The starting design is an 86-residue helical minibinder that lies against its target, a CBS domain-containing protein, mainly along binder helices 3 and 4. All structures and binding changes here are computed from modelled interfaces, not measured.

Target sequence: MRISDVVKRKGDTVITVRSDASVTDLLDLLAEHRIGAVVVSDDGQSVDGIVSERDIVRHLQKLGADVLGKPVSSIMTSEVATCAPEDELGALEHTMTELRIRHVPVVVDGQLKAIVSIGDVVKHRITDLQAERDQLSAYIQQ

Starting design: SSLLDEFSELEKKVEAGTVTFDDAMKFYNRYKDMMSEDYVENVEILKRYLEKHGKGLSKDEIQVLLTLMYLFLMAFVNDWKKANGQ

Folding the sequences together gives this model.
Amino acid sequence: MRISDVVKRKGDTVITVRSDASVTDLLDLLAEHRIGAVVVSDDGQSVDGIVSERDIVRHLQKLGADVLGKPVSSIMTSEVATCAPEDELGALEHTMTELRIRHVPVVVDGQLKAIVSIGDVVKHRITDLQAERDQLSAYIQQ
Amino acid sequence: SSLLDEFSELEKKVEAGTVTFDDAMKFYNRYKDMMSEDYVENVEILKRYLEKHGKGLSKDEIQVLLTLMYLFLMAFVNDWKKANGQ
């Protein structure tokens, strides 16, 4: 199974946030779209960083509530692992587990196309395992 | 299920801006044994922060932090749905 199979089911819309938005604005965006992470992009095309609800909590421990007024650029991860639509889903799952990352932008020719979460990967793995189990059960009952 | 009904009631309060610390903790304490360590870790950080510093925070700051806590609970519920074919 390829990353493109996962992206196809999610649609093409990608939510981004500008680097100068406040952490409060980020939180409102995450809650509005019911998502846990967004790509930071000042032009909607480049991957300038990635930021998540977990990043907010991590910086709350350091700064207290003052973090809520800080720009997203101050808490984001700037060195972002990316993937391509043709990559294998199993290889991405392995990379995400080893690097302990929960979200990976999908990029084509340097342009942001989607974001894949560990939850998206797990959902497709459970679906595949269930289909494989149903096929095996049908074979055994023959 | 009881989990989804209870979460729906929490969501209504978050959307209305009326969620309390006790509302969020009721759901969390009931279901935390089913949550991944990552989610539990982050909710515990928020819990401890609000317990220690909540009196010095504005109502708006408290609501923002409770919304952040809610996002981790929502992430858990979404994972639970995916694992249970819902």

From helix 4, the binder's V64, L65, L68, L71 and F72 cover a largely nonpolar target surface that includes L27, L30, I56, V57 and L60. Helix 3 sets I45 and L46 against target V57, while its D38 forms salt bridges with target R54 and R102. Farther out, binder E11 pairs with target R34, and binder K82 rests on target G119 and K123. This design is the first baseline, and any variant that ranks better replaces it.

Problem: What does L46I, a swap between isomers in binder helix 3, do?

Solution: It comes out ahead in the prediction and becomes the baseline. Both side chains rest on target V57, but binder N42 now joins in there, while binder K82 loses target K123. Branching closer to the backbone may let the helix settle more snugly around the valine.

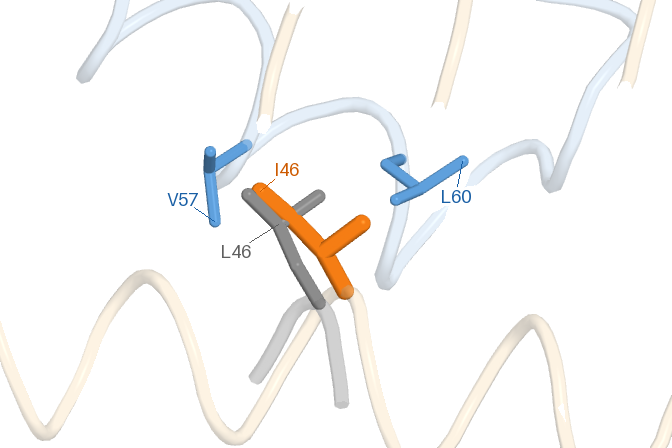
L46I beside target V57 and L60, with the old side chain in gray, the new one in orange and target residues in blue. Throughout, dashed lines are the polar contacts of just the one model drawn; only those that persist from model to model count as bonds in the text.

Problem: How does L68Q, in the middle of binder helix 4, fare?

Solution: It ranks far worse. The leucine nestles among target L27, E53, I56 and V57, whereas the glutamine variant cannot be placed with confidence. Burying a polar amide in this mostly hydrophobic pocket is probably costly.

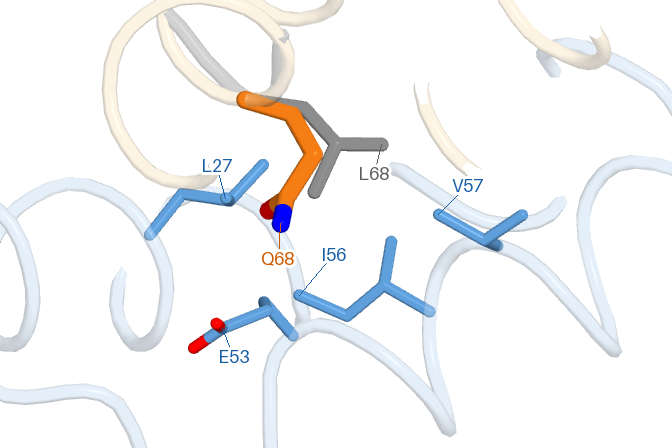
L68Q laid onto the baseline's pose, among target L27, E53, I56 and V57.

Problem: What happens when L65F puts an aromatic ring on binder helix 4?

Solution: Predicted affinity holds about level, so the baseline stays. Phenylalanine keeps the leucine's contacts with target L60 and L68 and adds target A65. The site seems to have room for a larger nonpolar group without rewarding it.

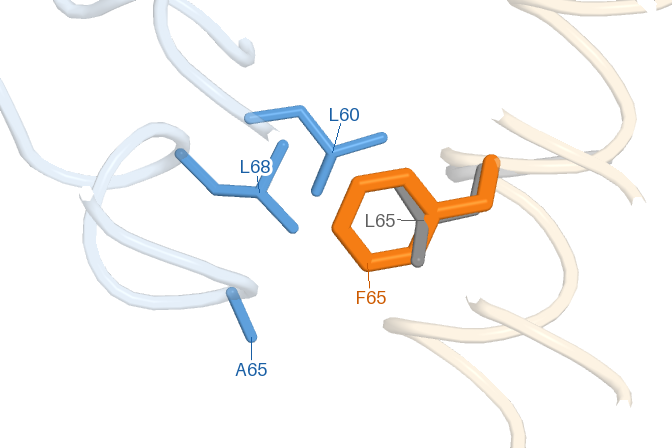
L65F with target L60, A65 and L68.

Problem: L71K places a positive charge on binder helix 4. What follows?

Solution: Predicted affinity falls steeply. Like leucine, the lysine lies against target L30 and A31, and it adds a salt bridge to target E53 and hydrogen bonds to the backbone of target L30 and I35. These likely fail to repay the cost of stripping water from a charged group.

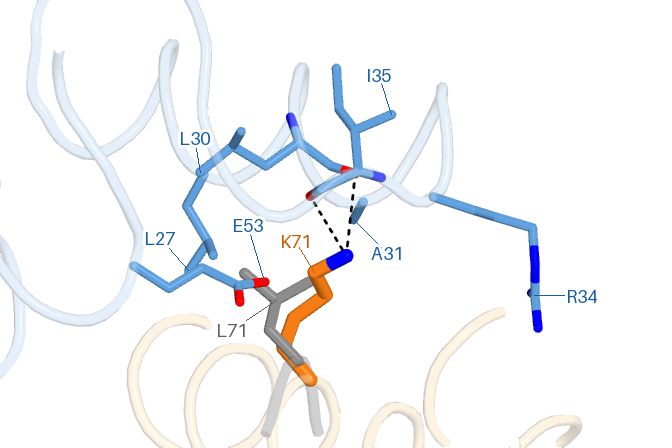
L71K with target L30, A31, I35 and E53.

Problem: How does the charge reversal E11K, in binder helix 1, compare with the baseline?

Solution: It ranks about the same and is not kept. The salt bridge with target R34 gives way to two neighboring positive charges. That this matters so little suggests a peripheral pair, screened by water.

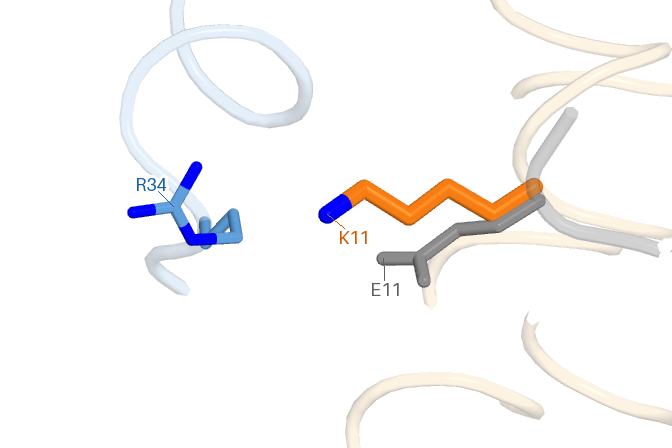
E11K next to target R34.

Problem: What is the effect of F7D, also in binder helix 1?

Solution: The prediction hardly moves, and the phenylalanine stays. Where the ring only grazes target R34, aspartate forms a salt bridge, and binder N78 gains a hydrogen bond to that arginine's backbone. Extra polar contacts here appear to be worth little.

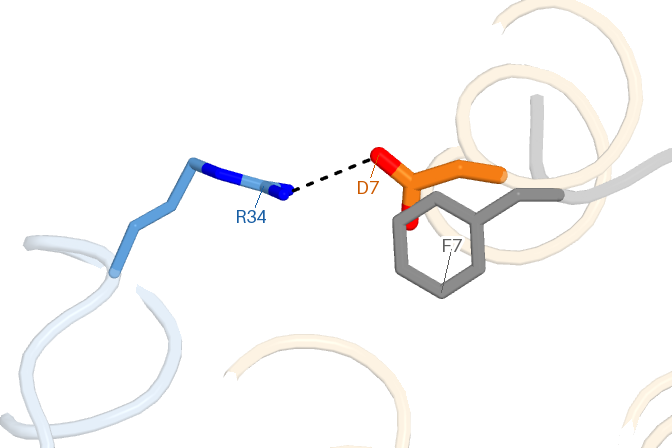
F7D next to target R34.

Problem: Where does L65K, in binder helix 4, rank?

Solution: It comes out far behind in the prediction. Leucine sits against target L60 and L68, and with lysine no reliable binding arrangement emerges. Since phenylalanine is tolerated, the position probably needs nonpolar character more than one exact shape.

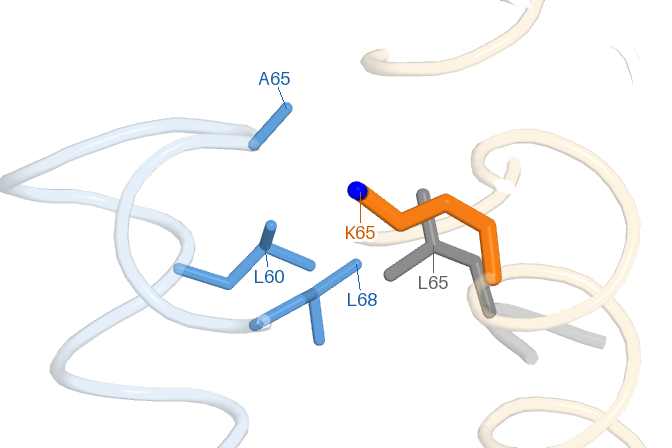
L65K with target L60, A65 and L68.

Problem: L71V shortens a side chain on binder helix 4. What is the result?

Solution: The variant roughly ties with the baseline and is set aside. Valine retains the contacts with target L30 and A31 and also meets target E53, while binder V64 and Y70 pick up target T24 and A31, respectively. A smaller hydrophobic residue apparently suffices.

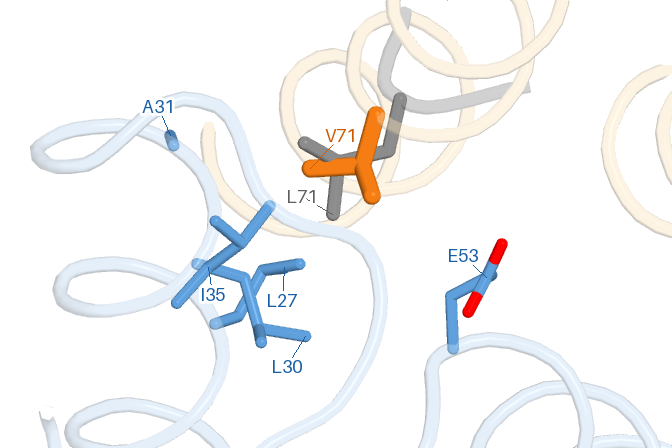
L71V with target L30, A31 and E53.

Problem: What does D38Y, in binder helix 3, do to the modelled complex?

Solution: It is predicted to destabilize the complex greatly. Tyrosine still touches target R54 and R102 but cannot replace the aspartate's salt bridges to them. The binder also shifts, and its N42 leaves target V57. Both lost charge and added bulk may contribute.

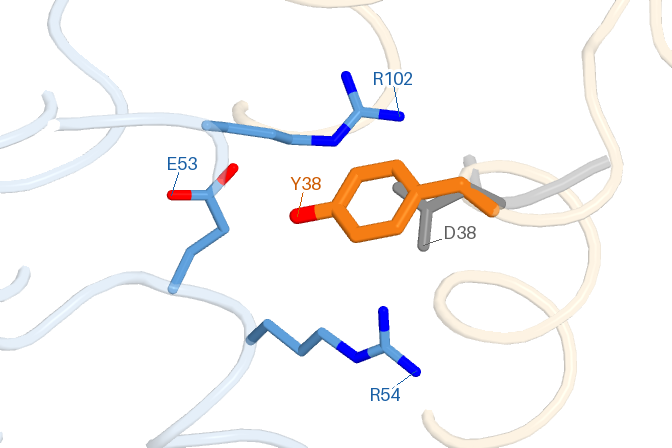
D38Y with target E53, R54 and R102.

Problem: How does I46E, in binder helix 3, turn out?

Solution: It ranks worse, so isoleucine remains. Close contact with target V57 dwindles to a glancing touch on target V57 and L60. A carboxylate is presumably a poor partner for these two hydrocarbon side chains.

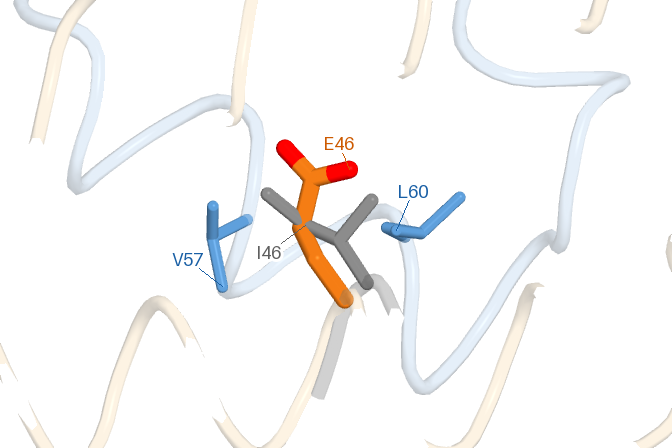
I46E beside target V57 and L60.

Problem: I45L exchanges one isomer for another in binder helix 3. How does it rank?

Solution: It ranks far worse. Isoleucine fits against target V57 and Q61, but the leucine variant yields no trustworthy placement. Side-chain shape may be critical here, although the contacts do not explain so large an effect.

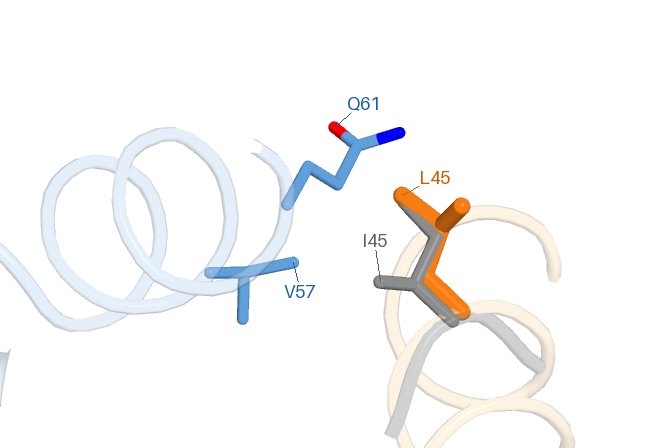
I45L beside target V57 and Q61.

Problem: What comes of L68F, in binder helix 4?

Solution: It is predicted to impair binding severely. The leucine's fit among target L27, E53, I56 and V57 gives way to an uncertain pose. Hydrophobicity alone seems insufficient, and the rigid ring may be too large for the pocket.

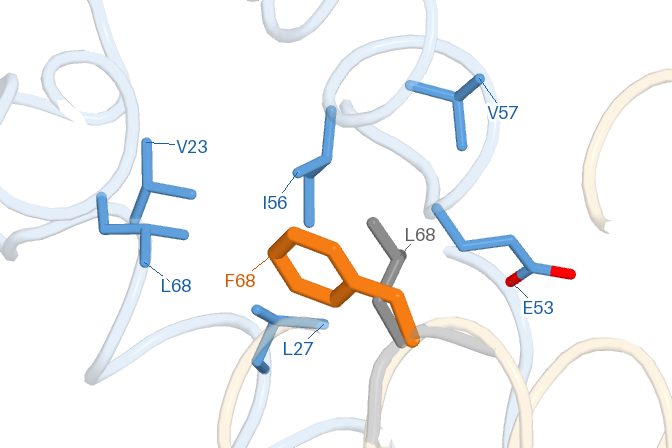
L68F laid onto the baseline's pose, among target L27, E53, I56 and V57.

Problem: E61M removes a charge near the start of binder helix 4. What happens?

Solution: Predicted binding is essentially unchanged, and the mutation is dropped. Glutamate leans on target L68, while methionine only brushes target A65 and L68. It probably buries too little surface to profit from being nonpolar.

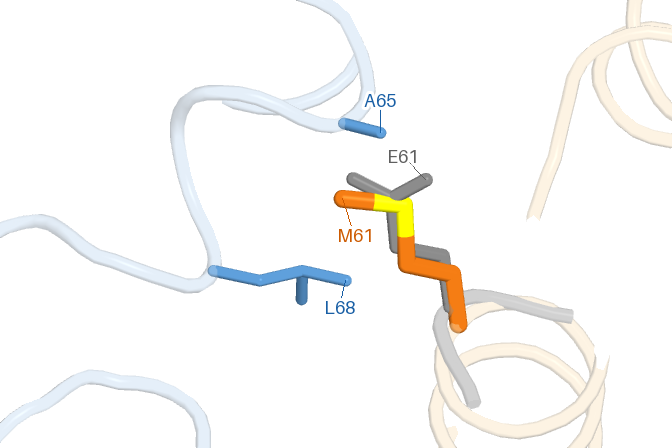
E61M near target A65 and L68.

Problem: K82I removes a charge near the end of binder helix 4. What happens?

Solution: Predicted affinity rises, and the baseline now carries L46I+K82I. In the preceding baseline the lysine merely skims target G119 and D120, whereas isoleucine lies against target K123. The gain may come from covering the hydrocarbon part of that target lysine, from removing a like charge near it, or both.

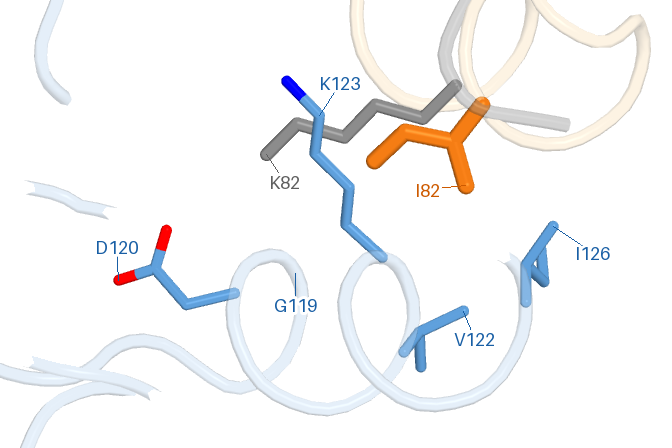
K82I with target G119, D120 and K123.

Problem: How does E11Q, an amide in place of an acid in binder helix 1, fare?

Solution: It ranks about level with the baseline, which keeps its glutamate. The salt bridge to target R34 becomes a hydrogen bond. Together with E11K, this suggests that charge at this position counts for little.

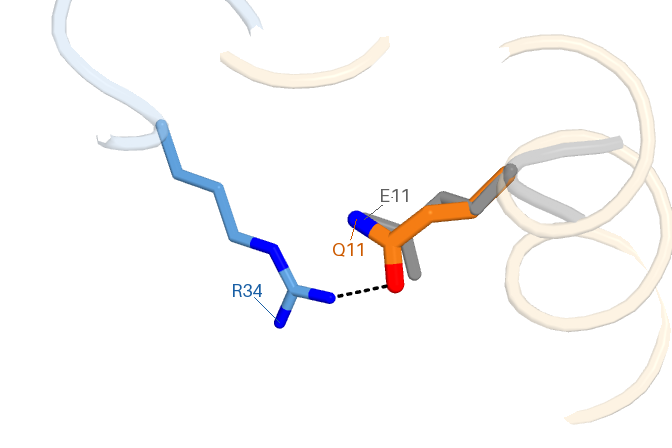
E11Q next to target R34.

Problem: What does L71P do in binder helix 4?

Solution: It falls far behind in the prediction. Of the leucine's contacts with target L30, A31 and E53, proline keeps only the last. Binder M74 also loses target I35, and binder I82 loses target K123. Proline lacks the backbone NH that a helix uses for hydrogen bonding, so distortion could explain these wider losses.

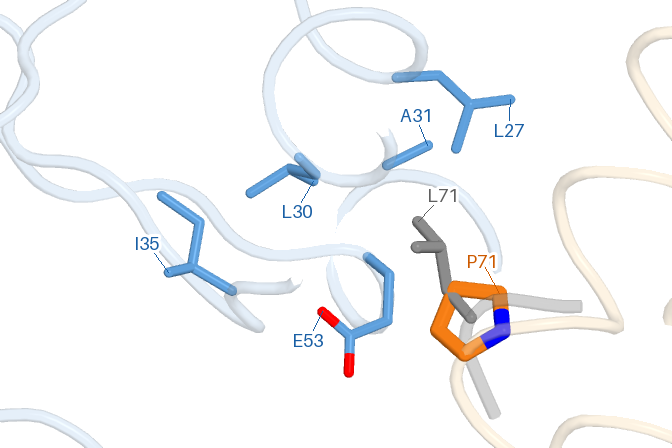
L71P with target L30, A31, I35 and E53.

Problem: How does L68H, in binder helix 4, compare with the baseline?

Solution: Predicted affinity drops sharply. Leucine fills the space between target L27, E53, I56 and V57, and with histidine the binder's position is left in doubt. Being both polar and ring-shaped, histidine plausibly shares the drawbacks of glutamine and phenylalanine.

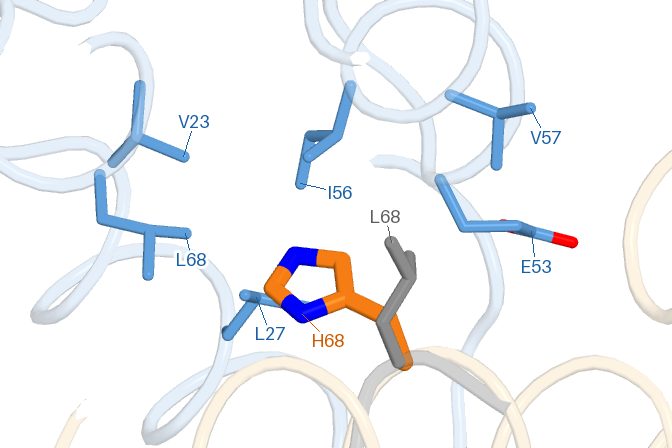
L68H laid onto the baseline's pose, among target L27, E53, I56 and V57.

The best design overall is L46I+K82I, which ranks far better than the start and has a confidently predicted interface.

Final sequence: SSLLDEFSELEKKVEAGTVTFDDAMKFYNRYKDMMSEDYVENVEIIKRYLEKHGKGLSKDEIQVLLTLMYLFLMAFVNDWKIANGQ

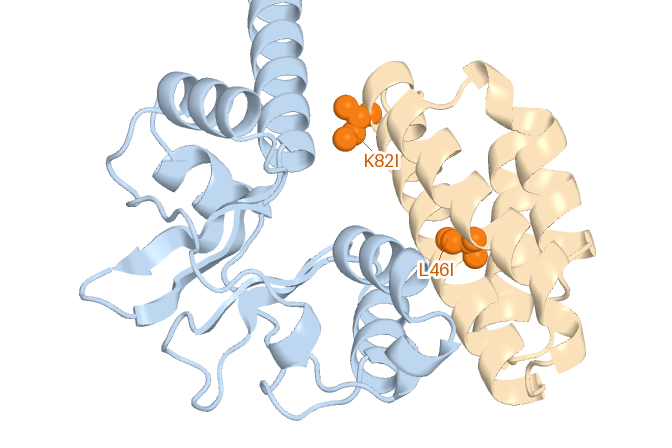
The final complex, with the target in pale blue, the binder in pale orange and the side chains changed by L46I+K82I as orange spheres.

Against this target, the predictions favor well-fitted nonpolar side chains along binder helices 3 and 4. Leucine is preferred at binder position 68, in the pocket formed by target L27, E53, I56 and V57, and isoleucine at binder positions 45 and 46, over target V57. Binder position 65 accepts leucine or phenylalanine, and 71 accepts leucine or valine. Around this core, the predictions favor aspartate at binder position 38, facing target R54, and isoleucine at 82, against target K123.

They disfavor charge at binder positions 46, 65 and 71, polar or aromatic residues at 68, leucine at 45, tyrosine at 38 and proline at 71. The mutations at binder positions 7, 11 and 61 make little predicted difference, even when they make or break a salt bridge with target R34.